# Side-chain replacements in a minibinder for ribosome-binding factor A

An arginine stood out from a helix of the target, bacterial ribosome-binding factor A, offering both a charged tip for a salt bridge and a long hydrocarbon stem for packing. An 89-residue minibinder laid two helices across the surface around it. All structures and outcomes described here came from computation, and none was measured.

Target sequence: MKNNSPKSKRTHRIAELIQTIIARLLIKEVSDPRLQAATITGVDLSPDQKNAIVFFSLLDPTAENIKTTEKSFEKASGFFRLQLSRSTELRHTPKLIFRYDVSLMTGERVSRLLSDQ

Starting binder sequence: SENEEELREVEQDLAARLDLAADIAEVIAEVKRQLAEGGGGISEEERRRKERKLRKALALFALLIKEAKKSIRRIAELKALIAEERRRQ

Co-folded model of the target and the binder:
Amino acid sequence: MKNNSPKSKRTHRIAELIQTIIARLLIKEVSDPRLQAATITGVDLSPDQKNAIVFFSLLDPTAENIKTTEKSFEKASGFFRLQLSRSTELRHTPKLIFRYDVSLMTGERVSRLLSDQ
Amino acid sequence: SENEEELREVEQDLAARLDLAADIAEVIAEVKRQLAEGGGGISEEERRRKERKLRKALALFALLIKEAKKSIRRIAELKALIAEERRRQ
């Protein structure tokens, strides 16, 4: 059985590159105020590199703001994907799915539970 | 070899990150110029928006430099490994 460390390292490198490219696009190319308010917090790239979940945070993360921002990202996903394809040497550009990063809320709750161990 | 293939990939990633860093450095310089030159002539709301943009750009630049440093170290490691492989042949 072969060690998967080189493939895992490559997938993480590509995910980090995607994160920085999308973050640059939000800073430099995007005029939509809802998208400009978002900060990219991470990318989860599937092992086959066909799908990427792009996580974002908001300064004011109400349920309504999360929903409208996710919809705005969805409408702009073709733009992000096109720009990504021009900026990288990926064999193919992954489909992008944008999701609010709930890890801060969930992570705080989990961290409290783990500290009671 | 796997090391030669990885070297090529890491070098390409480094080049891409340096291009992005240079691009973001230009954004940083321009925003700093705008804040300095527009001090009395821009609204408080516009100034705050430019300051947020500057903070995001600085954070992105720092991340790109951090990742570039990792790539430089890995390139040095891979070159040493490849040189050792070639001596065994």
């Amino acid at each position: 059985m072969k060690n998967n460390s080189p493939k895992s390292k490559r997938t993480h490198r590509i995910a980090e590159l995607i994160q920085t490219i999308i973050a640059r696009l939000l800073i430099k190319e995007v005029s939509d105020p809802r998208l400009q308010a978002a900060t990219i917090t991470g990318v989860d790239l599937s092992p086959d590199q066909k799908n990427a979940i792009v996580f974002f945070s908001l300064l004011d993360p109400t349920a309504e703001n999360i929903k409208t921002t996710e919809k705005s990202f969805e409408k702009a996903s073709g733009f992000f994907r096109l720009q990504l394809s021009r900026s990288t040497e990926l064999r193919h550009t992954p489909k992008l799915i944008f999701r609010y990063d709930v890890s801060l809320m969930t992570g705080e709750r989990v961290s409290r539970l783990l500290s009671d161990q | 070899s796997e090391n030669e293939e990885e070297l090529r990939e890491v070098e390409q990633d480094l080049a891409a990150r340096l291009d992005l860093a240079a691009d973001i450095a230009e954004v940083i310089a321009e925003v700093k110029r705008q804040l300095a030159e527009g001090g009395g002539g821009i609204s408080e709301e516009e100034r705050r928006r430019k300051e947020r943009k500057l903070r995001k750009a600085l954070a992105l630049f720092a991340l790109l430099i951090k990742e570039a440093k990792k790539s430089i170290r890995r390139i040095a490691e891979l070159k040493a490994l490849i040189a050792e492989e070639r001596r065994r042949q």

That arginine, target R24, paired with binder D23 and lay against binder L20, I24 and L60. Each candidate below made one replacement in the working design, meaning the best design up to that point, and was judged against it.

## D13L

Replacing D13 with leucine in the binder's first helix was predicted to be harmless. The aspartate had formed a salt bridge with target R13, whereas leucine rested against target R13 and L17. Elsewhere, binder R17 lost its hydrogen bond to the target R13 backbone, and binder L63 lost contact with target T20. Gains and losses may have cancelled, and the working design kept D13.

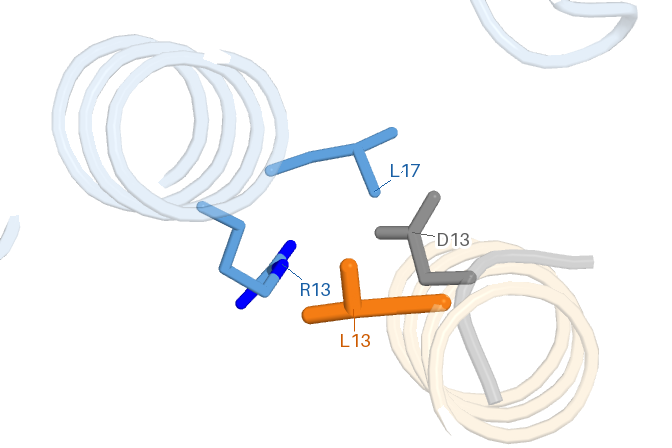
D13L beside target R13 and L17, with the old side chain in gray, the new one in orange and target residues in blue. The close-ups each come from a single predicted structure, whose polar contacts are dashed; the text goes by what most predictions agree on, which may be fewer bonds.

## L60R

With L60R, in the binder's second helix, predicted affinity fell. The leucine had nestled among target T20, A23, R24 and I27, and the candidate could not be placed reliably. Arginine probably suited this largely nonpolar patch poorly, especially with the positive charge of R24 nearby.

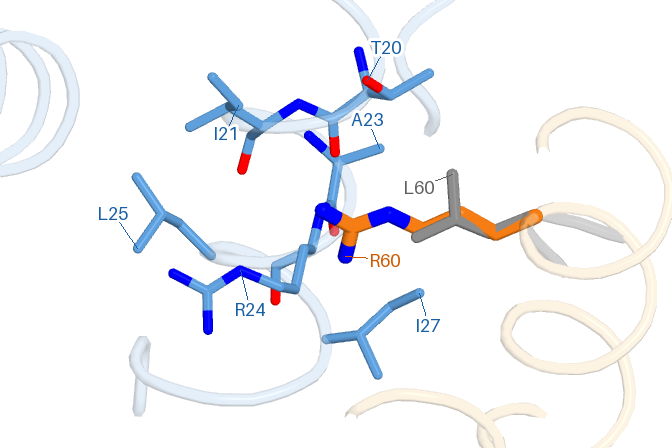
L60R laid onto the earlier design's pose, near target T20, A23, R24 and I27.

## A57T

The replacement A57T, also in the second helix, was expected to hurt. Alanine had only grazed target I27, and no dependable binding arrangement emerged with threonine. A side chain that branches next to the backbone may have crowded this spot or strained the helix, but so faint a contact explained little.

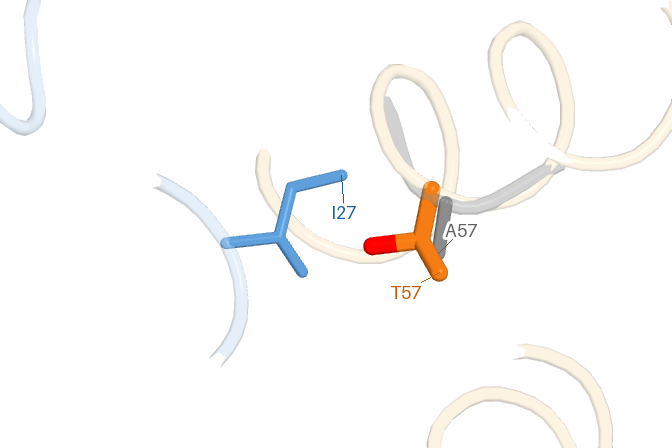
A57T superimposed on the earlier pose, beside target I27.

## K56V

The modelled interface deteriorated when binder K56 became valine. From the second helix, the lysine had lain along target I27 and donated hydrogen bonds to the backbone of target Q36 and A38. Valine has neither that reach nor a side-chain donor, which may be why the candidate's position on the target was uncertain.

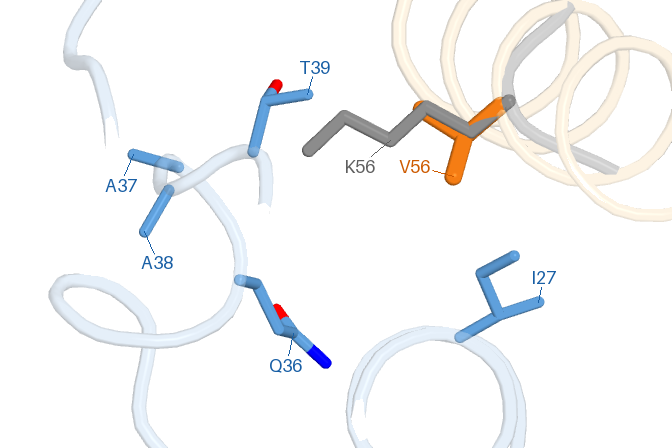
K56V overlaid on the earlier pose, with target I27 and Q36 through T39.

## L63Y

Tyrosine in place of binder L63 was predicted to be harmful. This second-helix leucine had leaned on target T20, and the candidate gave no trustworthy model of the complex. The larger, rigid ring may have been hard to accommodate against the target helix.

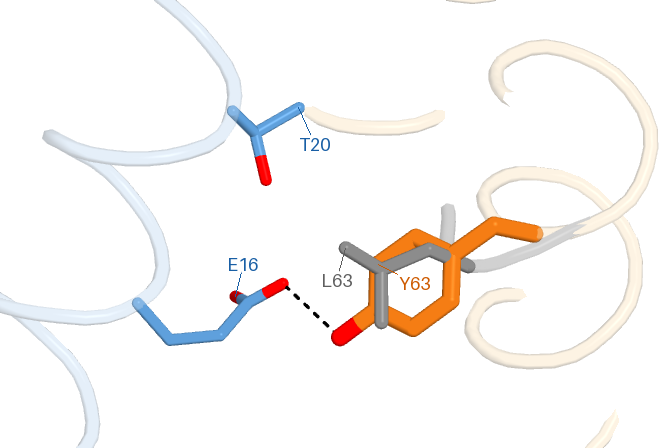
L63Y with target E16 and T20.

## L60S

Predicted affinity decreased with serine at binder position 60. Small and polar, serine probably could not cover the surface that leucine had occupied between target T20 and I27, and the prediction settled on no clear arrangement. The starting sequence remained the working design.

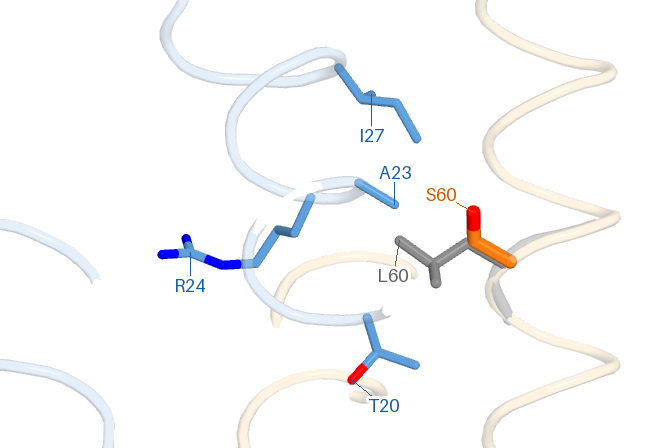
L60S set onto the earlier pose, among target T20, A23, R24 and I27.

## L20M

With L20M, in the binder's first helix, predicted affinity rose. Leucine had touched target I21 and R24, and methionine kept both while also reaching target T20. Its longer, unbranched chain apparently spread farther along the target helix while staying nonpolar. M20 was carried forward in the working design.

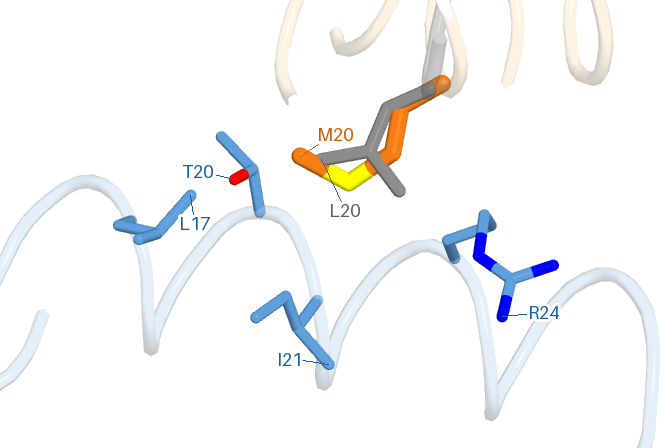
L20M with target L17, T20, I21 and R24.

## L60W

The modelled interface deteriorated sharply when binder L60 became tryptophan. No reliable placement was found, so the new contacts were unknown. The double ring was probably too bulky for the space that leucine had filled among target T20, A23, R24 and I27.

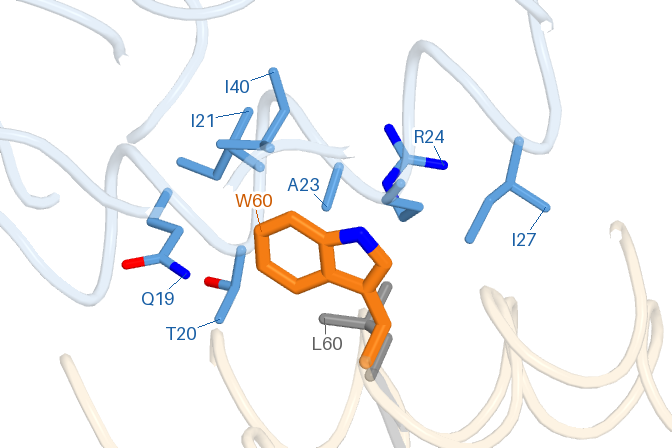
L60W laid onto the earlier pose, with target residues including T20, A23, R24 and I27.

## L64Q

Exchanging binder L64 for glutamine was expected to hurt. Like its second-helix neighbour L63, this leucine had rested on target T20, and the candidate lacked a well-defined position. Threonine carries a methyl group as well as a hydroxyl, and a polar amide may have covered it less well than leucine did.

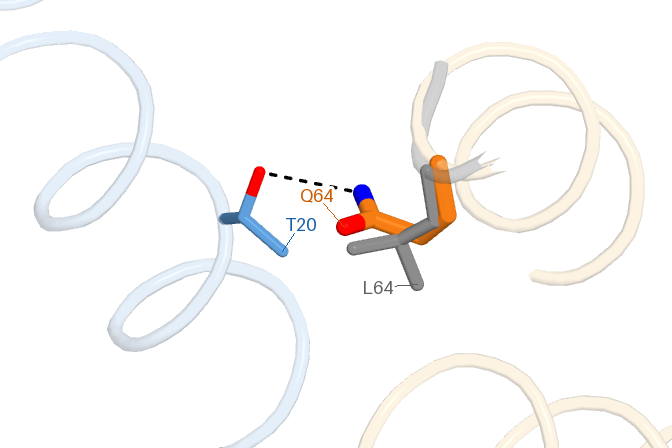
L64Q beside target T20.

## K53A

Predicted affinity fell steeply with K53A, in the binder's second helix. Lysine had lain against target I27, and with alanine the complex could not be modelled with confidence. The lysine's hydrocarbon stem may have supplied packing that a methyl group could not, although that contact alone hardly explained so large a change.

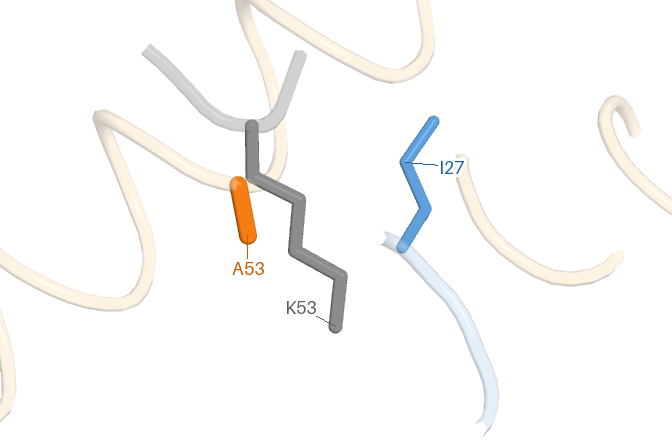
K53A beside target I27.

## V27M

Methionine in place of V27, in the binder's first helix, was predicted to be harmful. Valine had met target K28, while methionine met both K28 and I27. The contacts did not explain the result, which showed that touching more of the target need not improve a prediction. The working design kept valine.

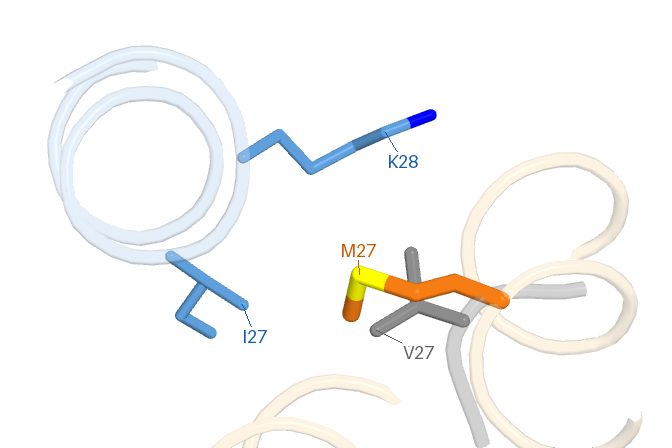
V27M with target I27 and K28.

## R52F

The modelled interface improved when R52, in the binder's second helix, became phenylalanine. Arginine had made no lasting contact with the target, whereas the ring settled against target A37. A nonpolar face presumably suited that alanine better than a mobile, charged chain did. F52 joined M20 in the working design.

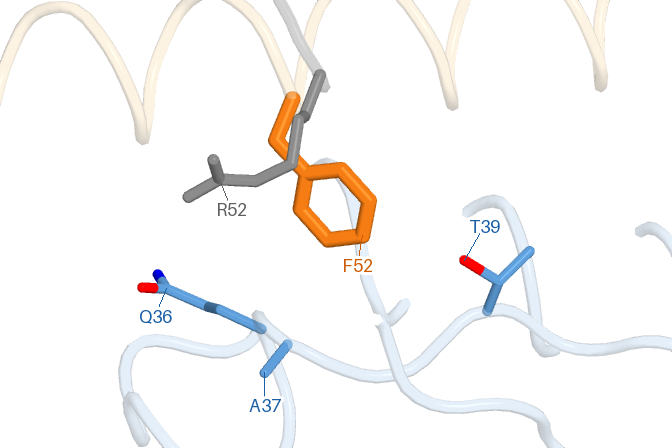
R52F with target Q36, A37 and T39.

## D23G

The first-helix replacement D23G was expected to hurt badly. Aspartate had formed salt bridges with target R24 and K28 and packed against K28, which glycine scarcely reached. Binder E6 gained a salt bridge with target R13, while binder D13 stopped packing against it. The lost charge pairing was the likely cost, perhaps compounded by glycine's tendency to loosen helices, and D23 stayed.

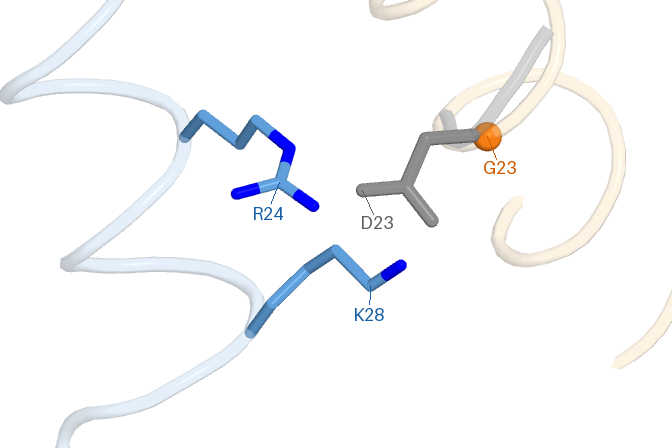
D23G with target R24 and K28.

## L60M

Predicted affinity decreased greatly with methionine at binder position 60. The candidate had no convincing placement, even though methionine is nonpolar and close to leucine in size. Together with the arginine, serine and tryptophan candidates, this suggested that the patch around target A23 favored leucine's particular branched shape.

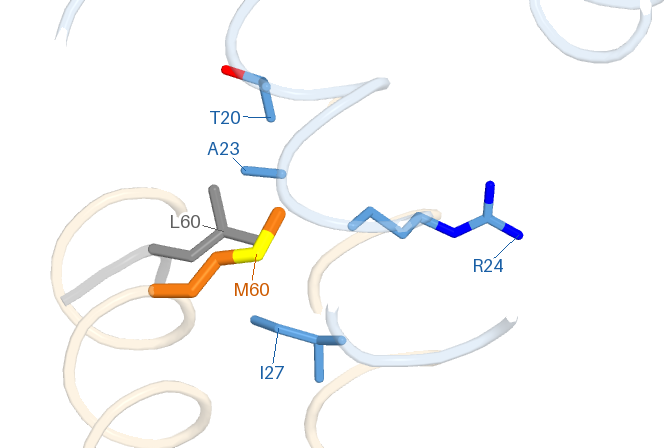
L60M among target T20, A23, R24 and I27.

## K53V

With valine at binder position 53, the modelled interface deteriorated. Valine only brushed target I27, where lysine had packed against it. Alanine and valine are both nonpolar and much shorter than lysine, so reach seemed to matter here. K53 remained in the working design.

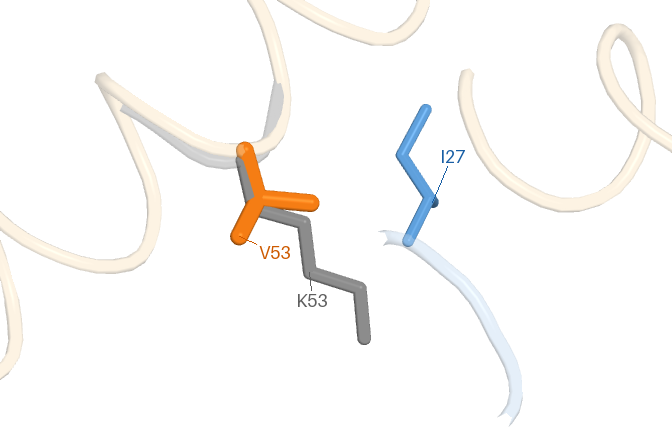
K53V beside target I27.

## R17Y

Predicted affinity increased greatly when R17, in the binder's first helix, became tyrosine. In the working design, arginine had merely skimmed target R13, E16, L17 and T20. Tyrosine lay against target L17 and T20 and formed a hydrogen bond to the L17 backbone, although binder D13 lost its packing on target R13. The ring probably supplied a firm surface while its hydroxyl anchored it, and removing a positive charge near target R13 may also have helped. Y17 was carried forward.

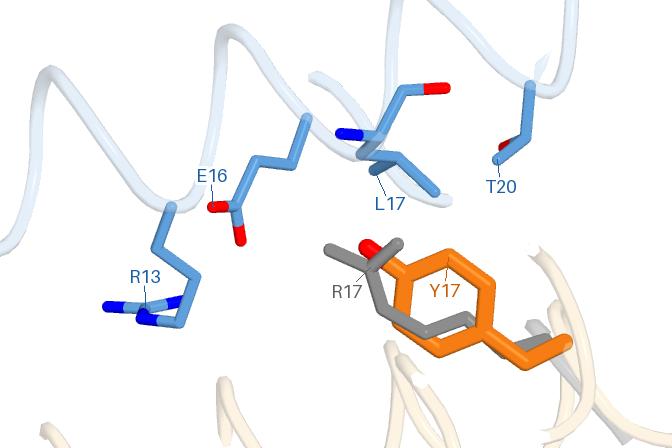
R17Y with target R13, E16, L17 and T20.

## E9D

Shortening binder E9 to aspartate left predicted affinity about the same. From the first helix, glutamate had formed salt bridges with target R10 and R13, while aspartate paired with target R13 and R91. This arginine-rich region apparently offered partners to either acid. The working design kept E9.

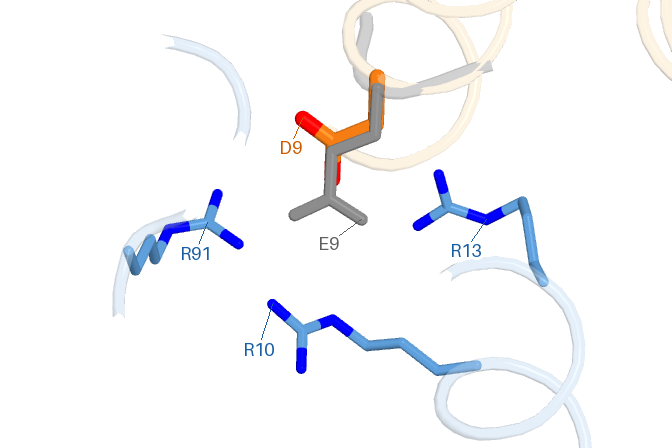
E9D with target R10, R13 and R91.

## The design with L20M, R52F and R17Y

The best design of the series combined L20M, R52F and R17Y, and its predicted affinity was far above that of the start.

Final binder sequence: SENEEELREVEQDLAAYLDMAADIAEVIAEVKRQLAEGGGGISEEERRRKEFKLRKALALFALLIKEAKKSIRRIAELKALIAEERRRQ

The complex was modelled with confidence. In it, binder F52 touched target L59 as well as A37, binder K56 also reached target T39, and binder V10 lay against target R13. Target E16 formed a salt bridge with binder K70 but remained close to the like charge of binder E67.

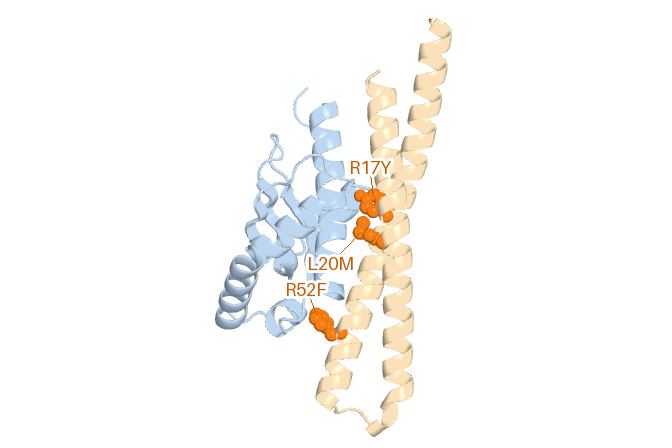
The whole final complex, with the target in pale blue, the binder in pale orange and side chains that differ from the start as orange spheres.

## What this target wants from a binder

The predictions favored closely fitted nonpolar cover over the target helix from L17 to I27. On the binder, that meant leucine at 60, flanked by leucines at 63 and 64, with a flexible methionine at 20 and a tyrosine at 17 that could both pack and hydrogen-bond. Phenylalanine at 52 extended the cover to target A37.

Around this core, they favored long lysines at binder positions 53 and 56, both lying on target I27, with K56 also reaching the backbone of target Q36 and A38. They also favored an acid at binder position 23, facing target R24 and K28. The end near target R13 was more tolerant, accepting either acid at binder position 9 and aspartate or leucine at 13.

The predictions argued against exchanging binder L60, even for methionine, and against shortening K53 or K56 or removing the side chain of D23. They also disfavored a polar glutamine at 64 and the larger side chains tried at 27, 57 and 63.